# Pairing a Minibinder with the Edge of a Thioesterase Sheet

An exposed β-strand poses a particular chemical problem. Its backbone offers hydrogen bonds to almost any partner strand, so specific recognition has to come from the side chains around it. In the bacterial thioesterase considered here, such a strand lay beside a partly hydrophobic helix and a loop bearing acidic and aromatic groups, and a 66-residue minibinder had to suit all three surfaces at once.

Target sequence: MNEHIFPSKLQLRIDWSELDYFGHVNNVSFFKYVQAARVNYWETIGINTMHRETNVGPMLASCKCDFKLPLFFPGQVTVHSRVEFIKNTSFGIHHHLINDKNELVAEAHDVMVMFDFGSNEKVNFPKEIRDRIEELEGKRF

Starting binder sequence: VTLDEFVRMPFSVELRFHDGRAFVRVDLKSGVEIVVSWPASDRDKLLEIVAQGLREASAAYNAANN

Co-folded model of the target and the binder:
């Protein structure tokens, strides 16, 4: 079920340097896992190539993380990601962070704006990228 | 509270960028909400920005409890 809802998956090894004084993964590190997952999604849909060739790419507008359970070392965290919405110049990605016991430890929500880094202006969402997202997600937005 | 203790208190942390500023909102399980902001133009330093927001929120929390 979750595999059909969340087409992107990234598994990360927890590093002992990410632990707080009490032996739990600190809250700042959850943002690192989310960042890795959104970049992985972007790479999958060709955003990295578009940015190199045209200077157009996503710029983070917001990221929210809702913490539910702690993460521990040693172990892994798996981030499942899906696009939540596509608007004229923005899109959102929803992430589920899952521990080794398949428990939801956190959720995250990204909002990105499509941006021309040369002109420093927002741009309309590129059709090619929309098409790739819709193919990956198996639905229209 | 220490910063190490504070960073475990939120059930939610939100980072937003608006008008050249970074905003960090922290929602504590107690129902307390803390919002801090500062000028920030470099969005590529995500972890440093979140860490800074948590440091500032911790300081605000400690000041309110005195």
């Amino acid at each position: 079920m979750n595999e059909h809802i969340f087409p992107s998956k990234l598994q990360l090894r927890i590093d002992w340097s990410e632990l707080d004084y009490f032996g739990h993964v600190n809250n700042v590190s959850f943002f690192k896992y989310v960042q890795a997952a959104r970049v992985n999604y972007w790479e999958t849909i060709g955003i990295n190539t578009m940015h190199r060739e045209t200077n157009v790419g996503p710029m983070l507008a917001s990221c929210k993380c809702d913490f539910k359970l702690p993460l521990f070392f040693p172990g892994q965290v798996t981030v499942h990601s899906r696009v939540e919405f596509i608007k004229n110049t923005s899109f959102g990605i929803h992430h589920h962070l899952i521990n080794d016991k398949n428990e939801l430890v956190a959720e995250a929500h990204d909002v990105m704006v499509m941006f021309d880094f040369g002109s420093n202006e927002k741009v309309n969402f590129p059709k090619e990228i929309r098409d790739r997202i819709e193919e990956l997600e198996g639905k229209r937005f | 509270v220490t910063l190490d203790e504070f960073v475990r208190m939120p059930f939610s942390v939100e980072l937003r960028f608006h008008d050249g500023r970074a905003f960090v909102r922290v929602d504590l399980k107690s129902g307390v909400e803390i919002v801090v902001s500062w000028p920030a133009s470099d969005r590529d330093k995500l972890l440093e920005i979140v860490a800074q927001g948590l440091r500032e929120a911790s300081a605000a929390y400690n000041a309110a409890n005195n």

All structures and all effects on binding were computed from a model of the interface, and none was measured.

In the starting complex, the binder's first strand ran antiparallel to the target's, with binder residues 11, 13, 15 and 17 making backbone hydrogen bonds to target Phe67, Cys65, Cys63 and Ala61, respectively. The binder's first helix met the target loop around Asp20 and Phe22, and its second helix covered target Val28 and Phe31. Each round was built on and compared with the baseline, the best design up to that point.

## The aromatic loop and the paired strands

Round 1 made the swap Arg8Asp in the binder's first helix, and predicted binding was weaker. The arginine had formed a salt bridge with target Asp20, rested against Phe22 and His24, and hydrogen-bonded to the histidine. Aspartate gave up these contacts and placed a negative charge beside Asp20, probably adding repulsion. The swap was discarded.

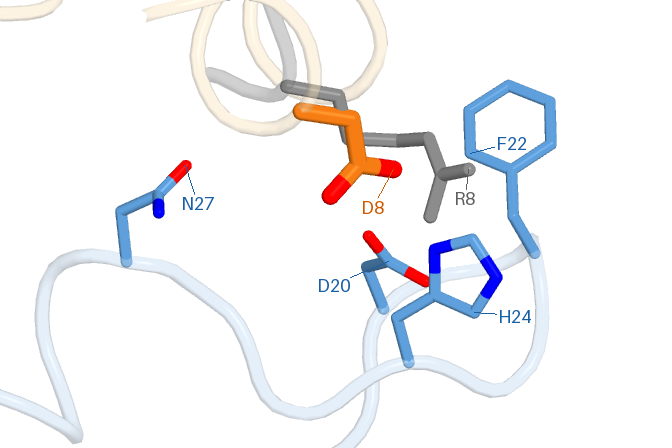
Arg8Asp is shown with the old side chain in gray, the new one in orange, and target Asp20, Phe22, His24 and Asn27 in blue. These views use one predicted model apiece and draw its polar contacts as dashes; the text follows the consensus of the predictions, so the two can differ.

In round 2, Arg16His in the binder's first strand brought a large predicted loss and was dropped. Either side chain touched target Ser62, but neighboring binder Phe17 lost contact with target Leu60, and binder Ser12 exchanged its hydrogen bond to target Asp66 for simple contact. The shorter, stiffer histidine may have disturbed how the strand was seated.

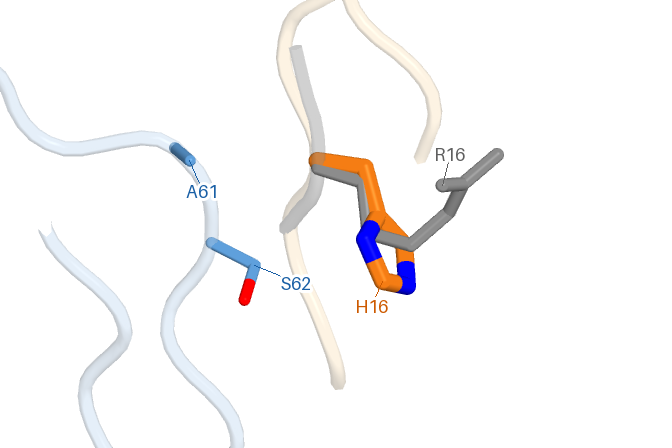
Arg16His is shown beside target Ala61 and Ser62.

Round 3 returned to the first helix with Arg8Leu, which ranked about level with the baseline and was not adopted. Leucine kept only the contact with target Phe22, a reasonable partner for a nonpolar chain. The salt bridge therefore appeared dispensable, suggesting that aspartate had suffered from its charge or from leaving that ring uncovered.

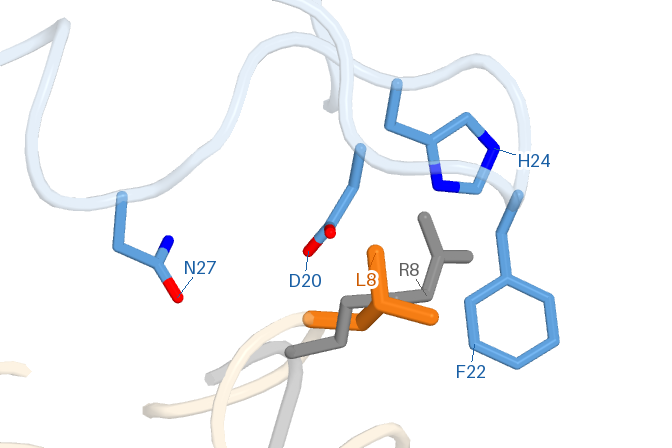
Arg8Leu appears with target Asp20, Phe22, His24 and Asn27.

With Arg43Phe, in the loop before the binder's second helix, the modelled interface deteriorated sharply in round 4. Arginine had lain against target Met59 and hydrogen-bonded to the backbone of Leu60. The phenyl ring, which could donate no such bond, met target Gln35 instead. Farther away, binder Arg8 lost its contacts with target Asp20 and Phe22, hinting at a shift of the whole binder. Arg43 stayed.

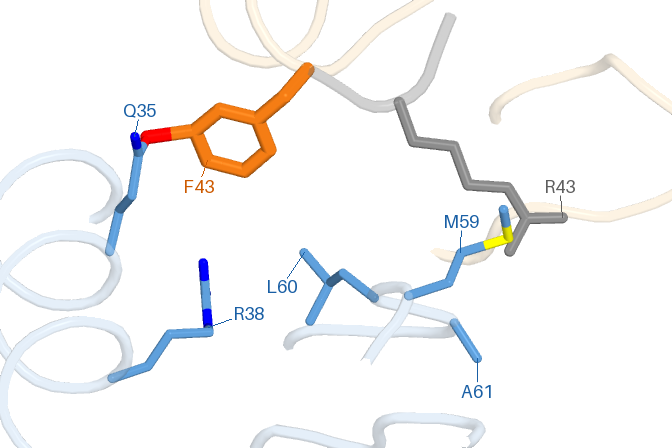
Arg43Phe is drawn among target Gln35, Arg38, Met59, Leu60 and Ala61.

The strand swap of round 5, Leu15Ser, ranked lower and was set aside. The backbone hydrogen bond to target Cys63 survived, but binder Phe17 and Arg43 both let go of target Leu60, while binder Leu46 gained contact with it and with Cys63. Leucine may have supported the surrounding side chains in a way that a small, polar serine could not.

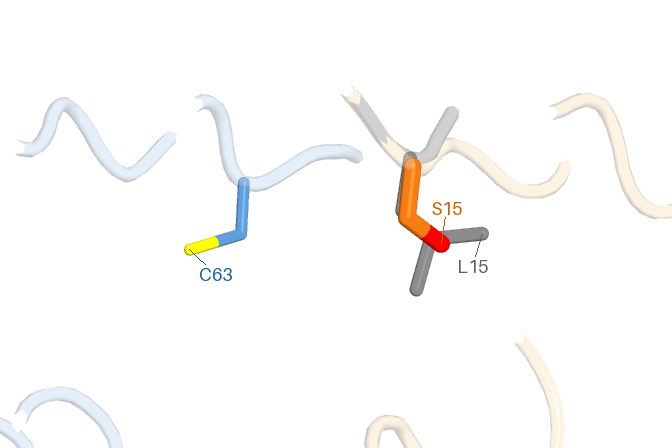
Leu15Ser is shown opposite target Cys63.

Round 6 placed Phe11Arg at the start of the same strand and produced a predicted gain. The backbone pairing with target Phe67 was unchanged, and binder Ser12 went from hydrogen-bonding with target Asp66 to merely touching it. These contacts did not explain the improvement. The Arg11 variant became the baseline.

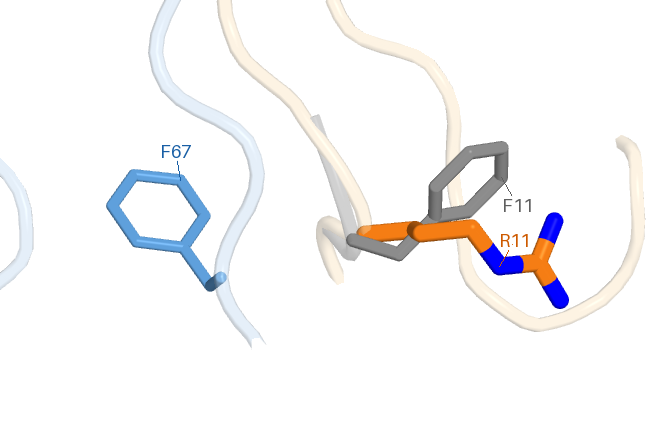
Phe11Arg is shown next to target Phe67.

Glu14Asp, in the middle of the strand, was predicted to be damaging in round 7 and was rejected. Both acids contacted target Lys64, and the only other change was a contact between binder Asp4 and target Tyr21, so the cause was not evident. Aspartate is shorter and generally less suited to β-strands, and either property might have mattered.

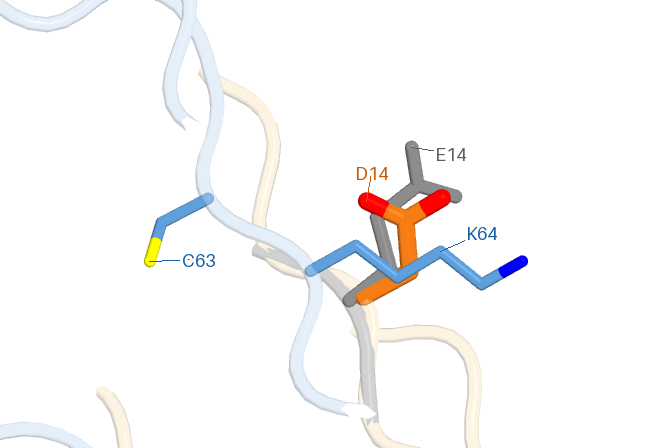
Glu14Asp appears with target Cys63 and Lys64.

In round 8, His18Lys left predicted binding essentially unchanged. Neither residue made a lasting contact with the target from this position, just beyond the paired stretch of strand, which plausibly explained the indifference. The baseline kept histidine.

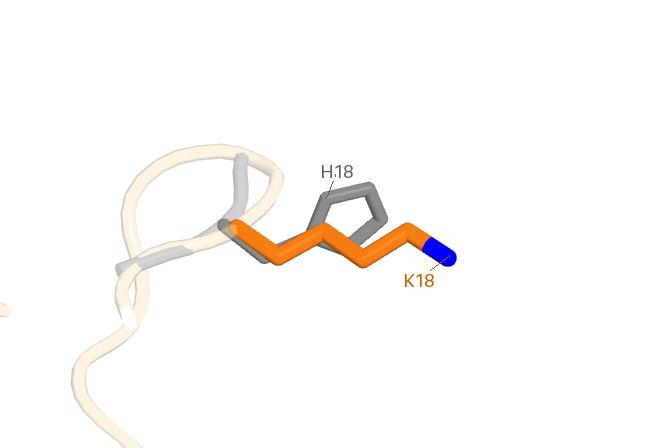
His18Lys is shown alone, with no target residue near enough to be drawn.

## The helices and the strand between them

Round 9 introduced Val50Ile into the binder's second helix, a swap predicted to be tolerated. Like valine, isoleucine sat against target Val28 and Phe31, so this hydrophobic patch seemed to have room for one more carbon. Binder Asp4 and Glu5 picked up contacts with target Tyr21 and Phe22, respectively, but without a clear advantage valine was retained.

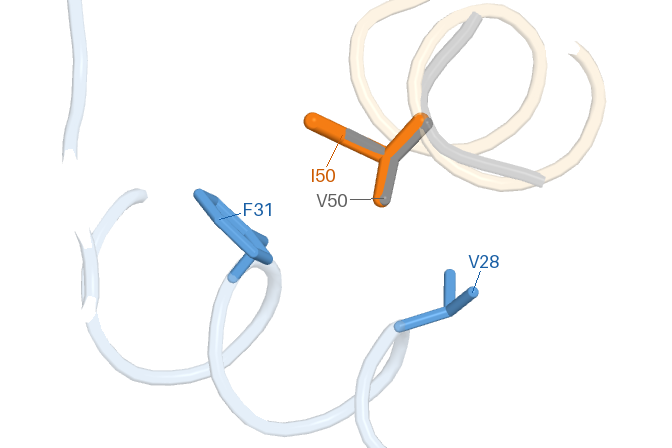
Val50Ile is drawn against target Val28 and Phe31.

Round 10 combined Leu15Phe, Arg43Thr and Leu47Gln, and the variant ranked lower. On the strand, Phe15 added contacts with target Leu60 and Ser62. In the loop, however, Thr43 found no steady partner, and in the second helix Gln47 kept target Lys32 while losing Val28 and Phe31. Uncovering that hydrophobic pair was a plausible cost, although the loss could not be assigned to any single swap. None was kept.

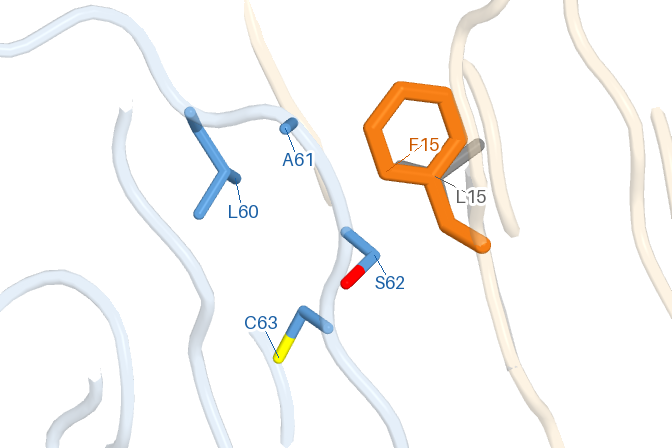
Leu15Phe is shown with target Leu60, Ala61, Ser62 and Cys63.

With Val7Glu in the binder's first helix, the modelled interface improved in round 11. Valine had engaged target Asn27 through its own backbone alone. Glutamate preserved that bond and added one from its side chain to the backbone of Asn27, near the start of a target helix, where free amide groups tend to welcome an acceptor. Binder Glu5 also reached target Phe22, while binder Arg8 lay less closely against target His24. Glu7 joined Arg11 in the baseline.

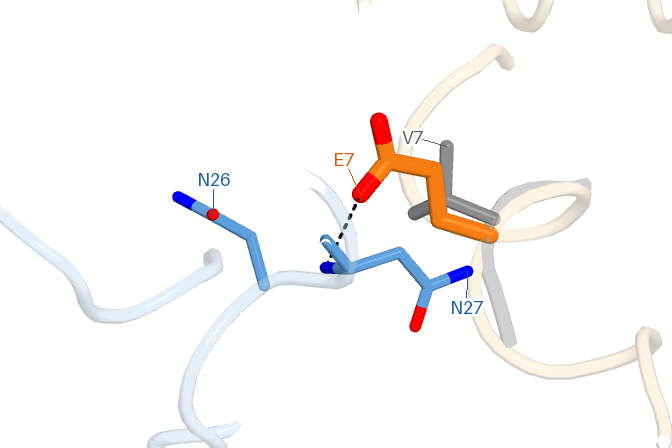
Val7Glu appears beside target Asn26 and Asn27.

Leu15Val made no appreciable difference to the ranking in round 12 and was not carried forward. The backbone bond to target Cys63 held, and binder Leu46 moved from target Gln35 to Leu60. Set beside the serine result, this suggested that the position suited an aliphatic, strand-compatible residue, with some latitude in size.

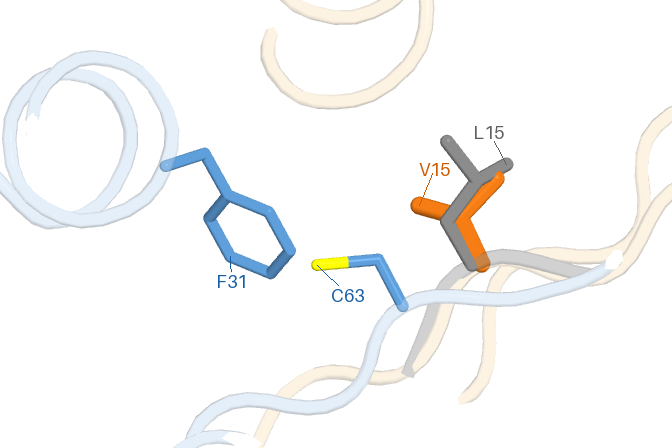
Leu15Val is drawn with target Phe31 and Cys63.

In round 13, Val50Trp made predicted binding much weaker. Tryptophan touched target Phe31 but not Val28, and binder Leu47 lost Val28 as well. Binder Leu46 shifted from target Gln35 to Leu60, and binder Glu5 left target Phe22. Since isoleucine had been accommodated, the likely problem was an indole ring too bulky to let the helices sit together. Valine remained.

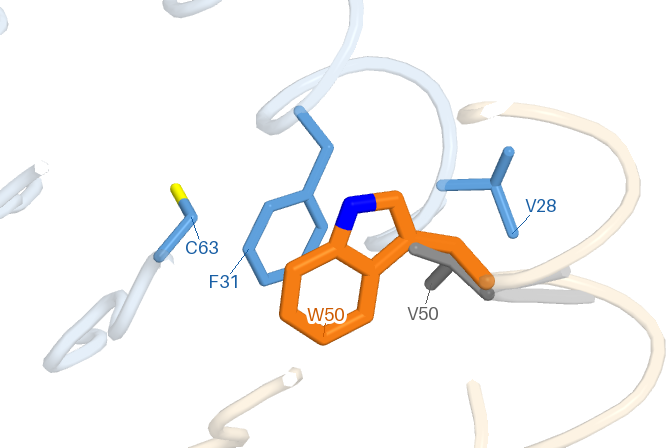
Val50Trp is shown among target Val28, Phe31 and Cys63.

## The loops at the rim of the interface

Round 14 tested Glu7Ser, which ranked alongside the baseline without replacing it. Serine only grazed target Asp20 and Asn27, and the hydrogen bonds to Asn27 disappeared. Those bonds were therefore an incomplete explanation for round 11. Glutamate and serine may both have benefited from replacing a nonpolar, β-branched valine at a polar site on a helix.

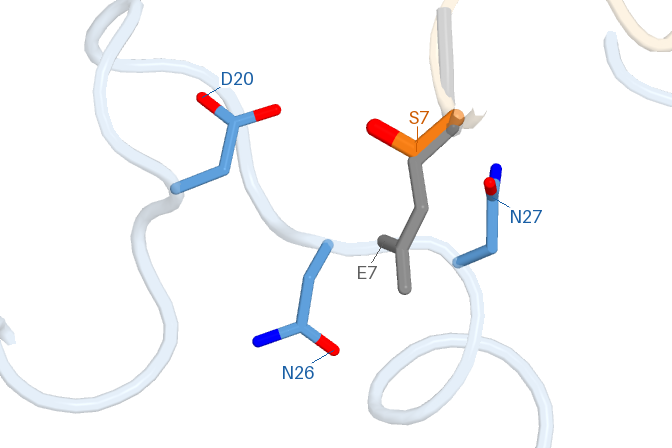
Glu7Ser appears with target Asp20, Asn26 and Asn27.

Three swaps in the binder's loops, Pro10Val, Asp42Pro and Lys45Asp, were together predicted to be advantageous in round 15. Pro10 had scarcely reached target Asn27 and Phe67, whereas Val10 settled against Phe67. Pro42 met target Met59, where aspartate had made no steady contact, and position 45 remained without a partner. Binder Asp4 drew close to the like-charged target Asp20 and hydrogen-bonded to the backbone of target Tyr21, while binder Arg43 lost its bond to target Leu60. New nonpolar contact at both ends of the target strand was a plausible source of the gain, but no swap was tested alone. All three entered the baseline.

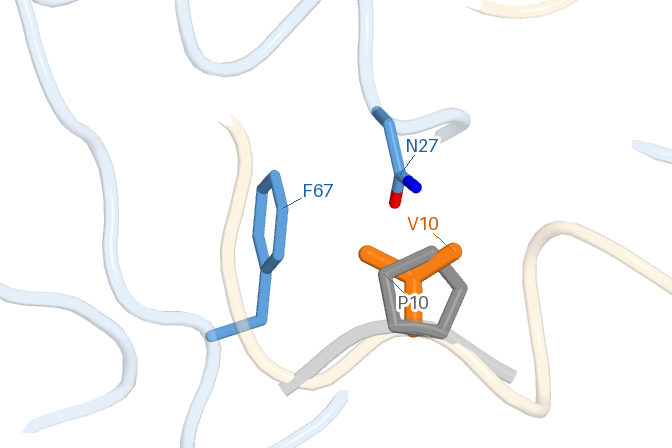
Pro10Val is shown near target Asn27 and Phe67.

In round 16, the first-helix swap Glu5Asn gave neither a predicted gain nor a loss. Both side chains leaned on target Phe22, a contact that apparently did not require a charge. Glutamate was left in place.

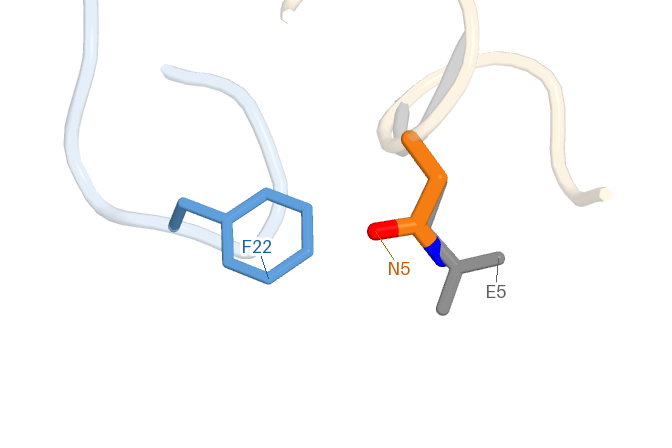
Glu5Asn is drawn beside target Phe22.

Round 17 changed the adjacent residue with Asp4Val, and predicted binding was about the same. Valine kept contact with target Asp20 and Phe22 and removed the pairing of like charges, but it gave up target Tyr21, including the hydrogen bond. Binder Glu7 gained a backbone bond to target Asn27. These effects may have cancelled, and the baseline stood.

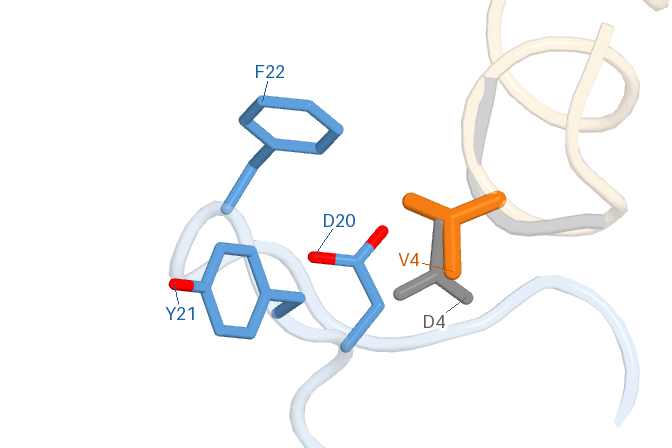
Asp4Val appears with target Asp20, Tyr21 and Phe22.

## The interface as a whole

The best design was that of round 15. It carried Val7Glu, Pro10Val, Phe11Arg, Asp42Pro and Lys45Asp, ranked far higher than the start, and had a confidently predicted interface.

Final binder sequence: VTLDEFERMVRSVELRFHDGRAFVRVDLKSGVEIVVSWPASPRDDLLEIVAQGLREASAAYNAANN

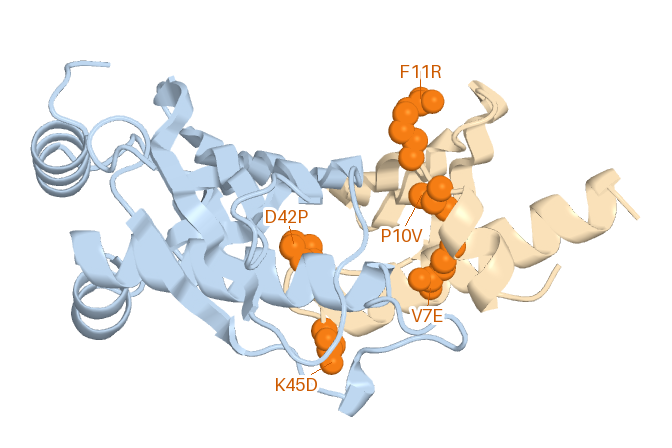
The final complex is shown with the target in pale blue, the binder in pale orange, and the side chains that differ from the start as orange spheres.

The predictions favored a binder strand paired through positions 11, 13, 15 and 17, with Val13 against target Phe31 and Phe67 and binder Phe17 against target Leu60. Side chains mattered even where only the backbone made contact. Along the binder strand, arginine was preferred to phenylalanine at 11, glutamate to aspartate at 14, leucine or valine to serine at 15, and arginine, strongly, to histidine at 16.

Over the target helix, the favored binder surface was aliphatic, with leucines at 46 and 47 and valine or isoleucine at 50. In the binder's loops, Val10, Pro42 and Asp45 were favored as a set, and arginine remained the choice at 43, where it finally touched target Phe117 and hydrogen-bonded to Asn120. The first helix was more permissive, accepting aspartate or valine at 4, glutamate or asparagine at 5, polar glutamate or serine at 7, and arginine or leucine at 8. Beyond the strand, the predictions argued against aspartate at binder position 8, beside target Asp20, and most strongly against phenylalanine at 43 and tryptophan at 50.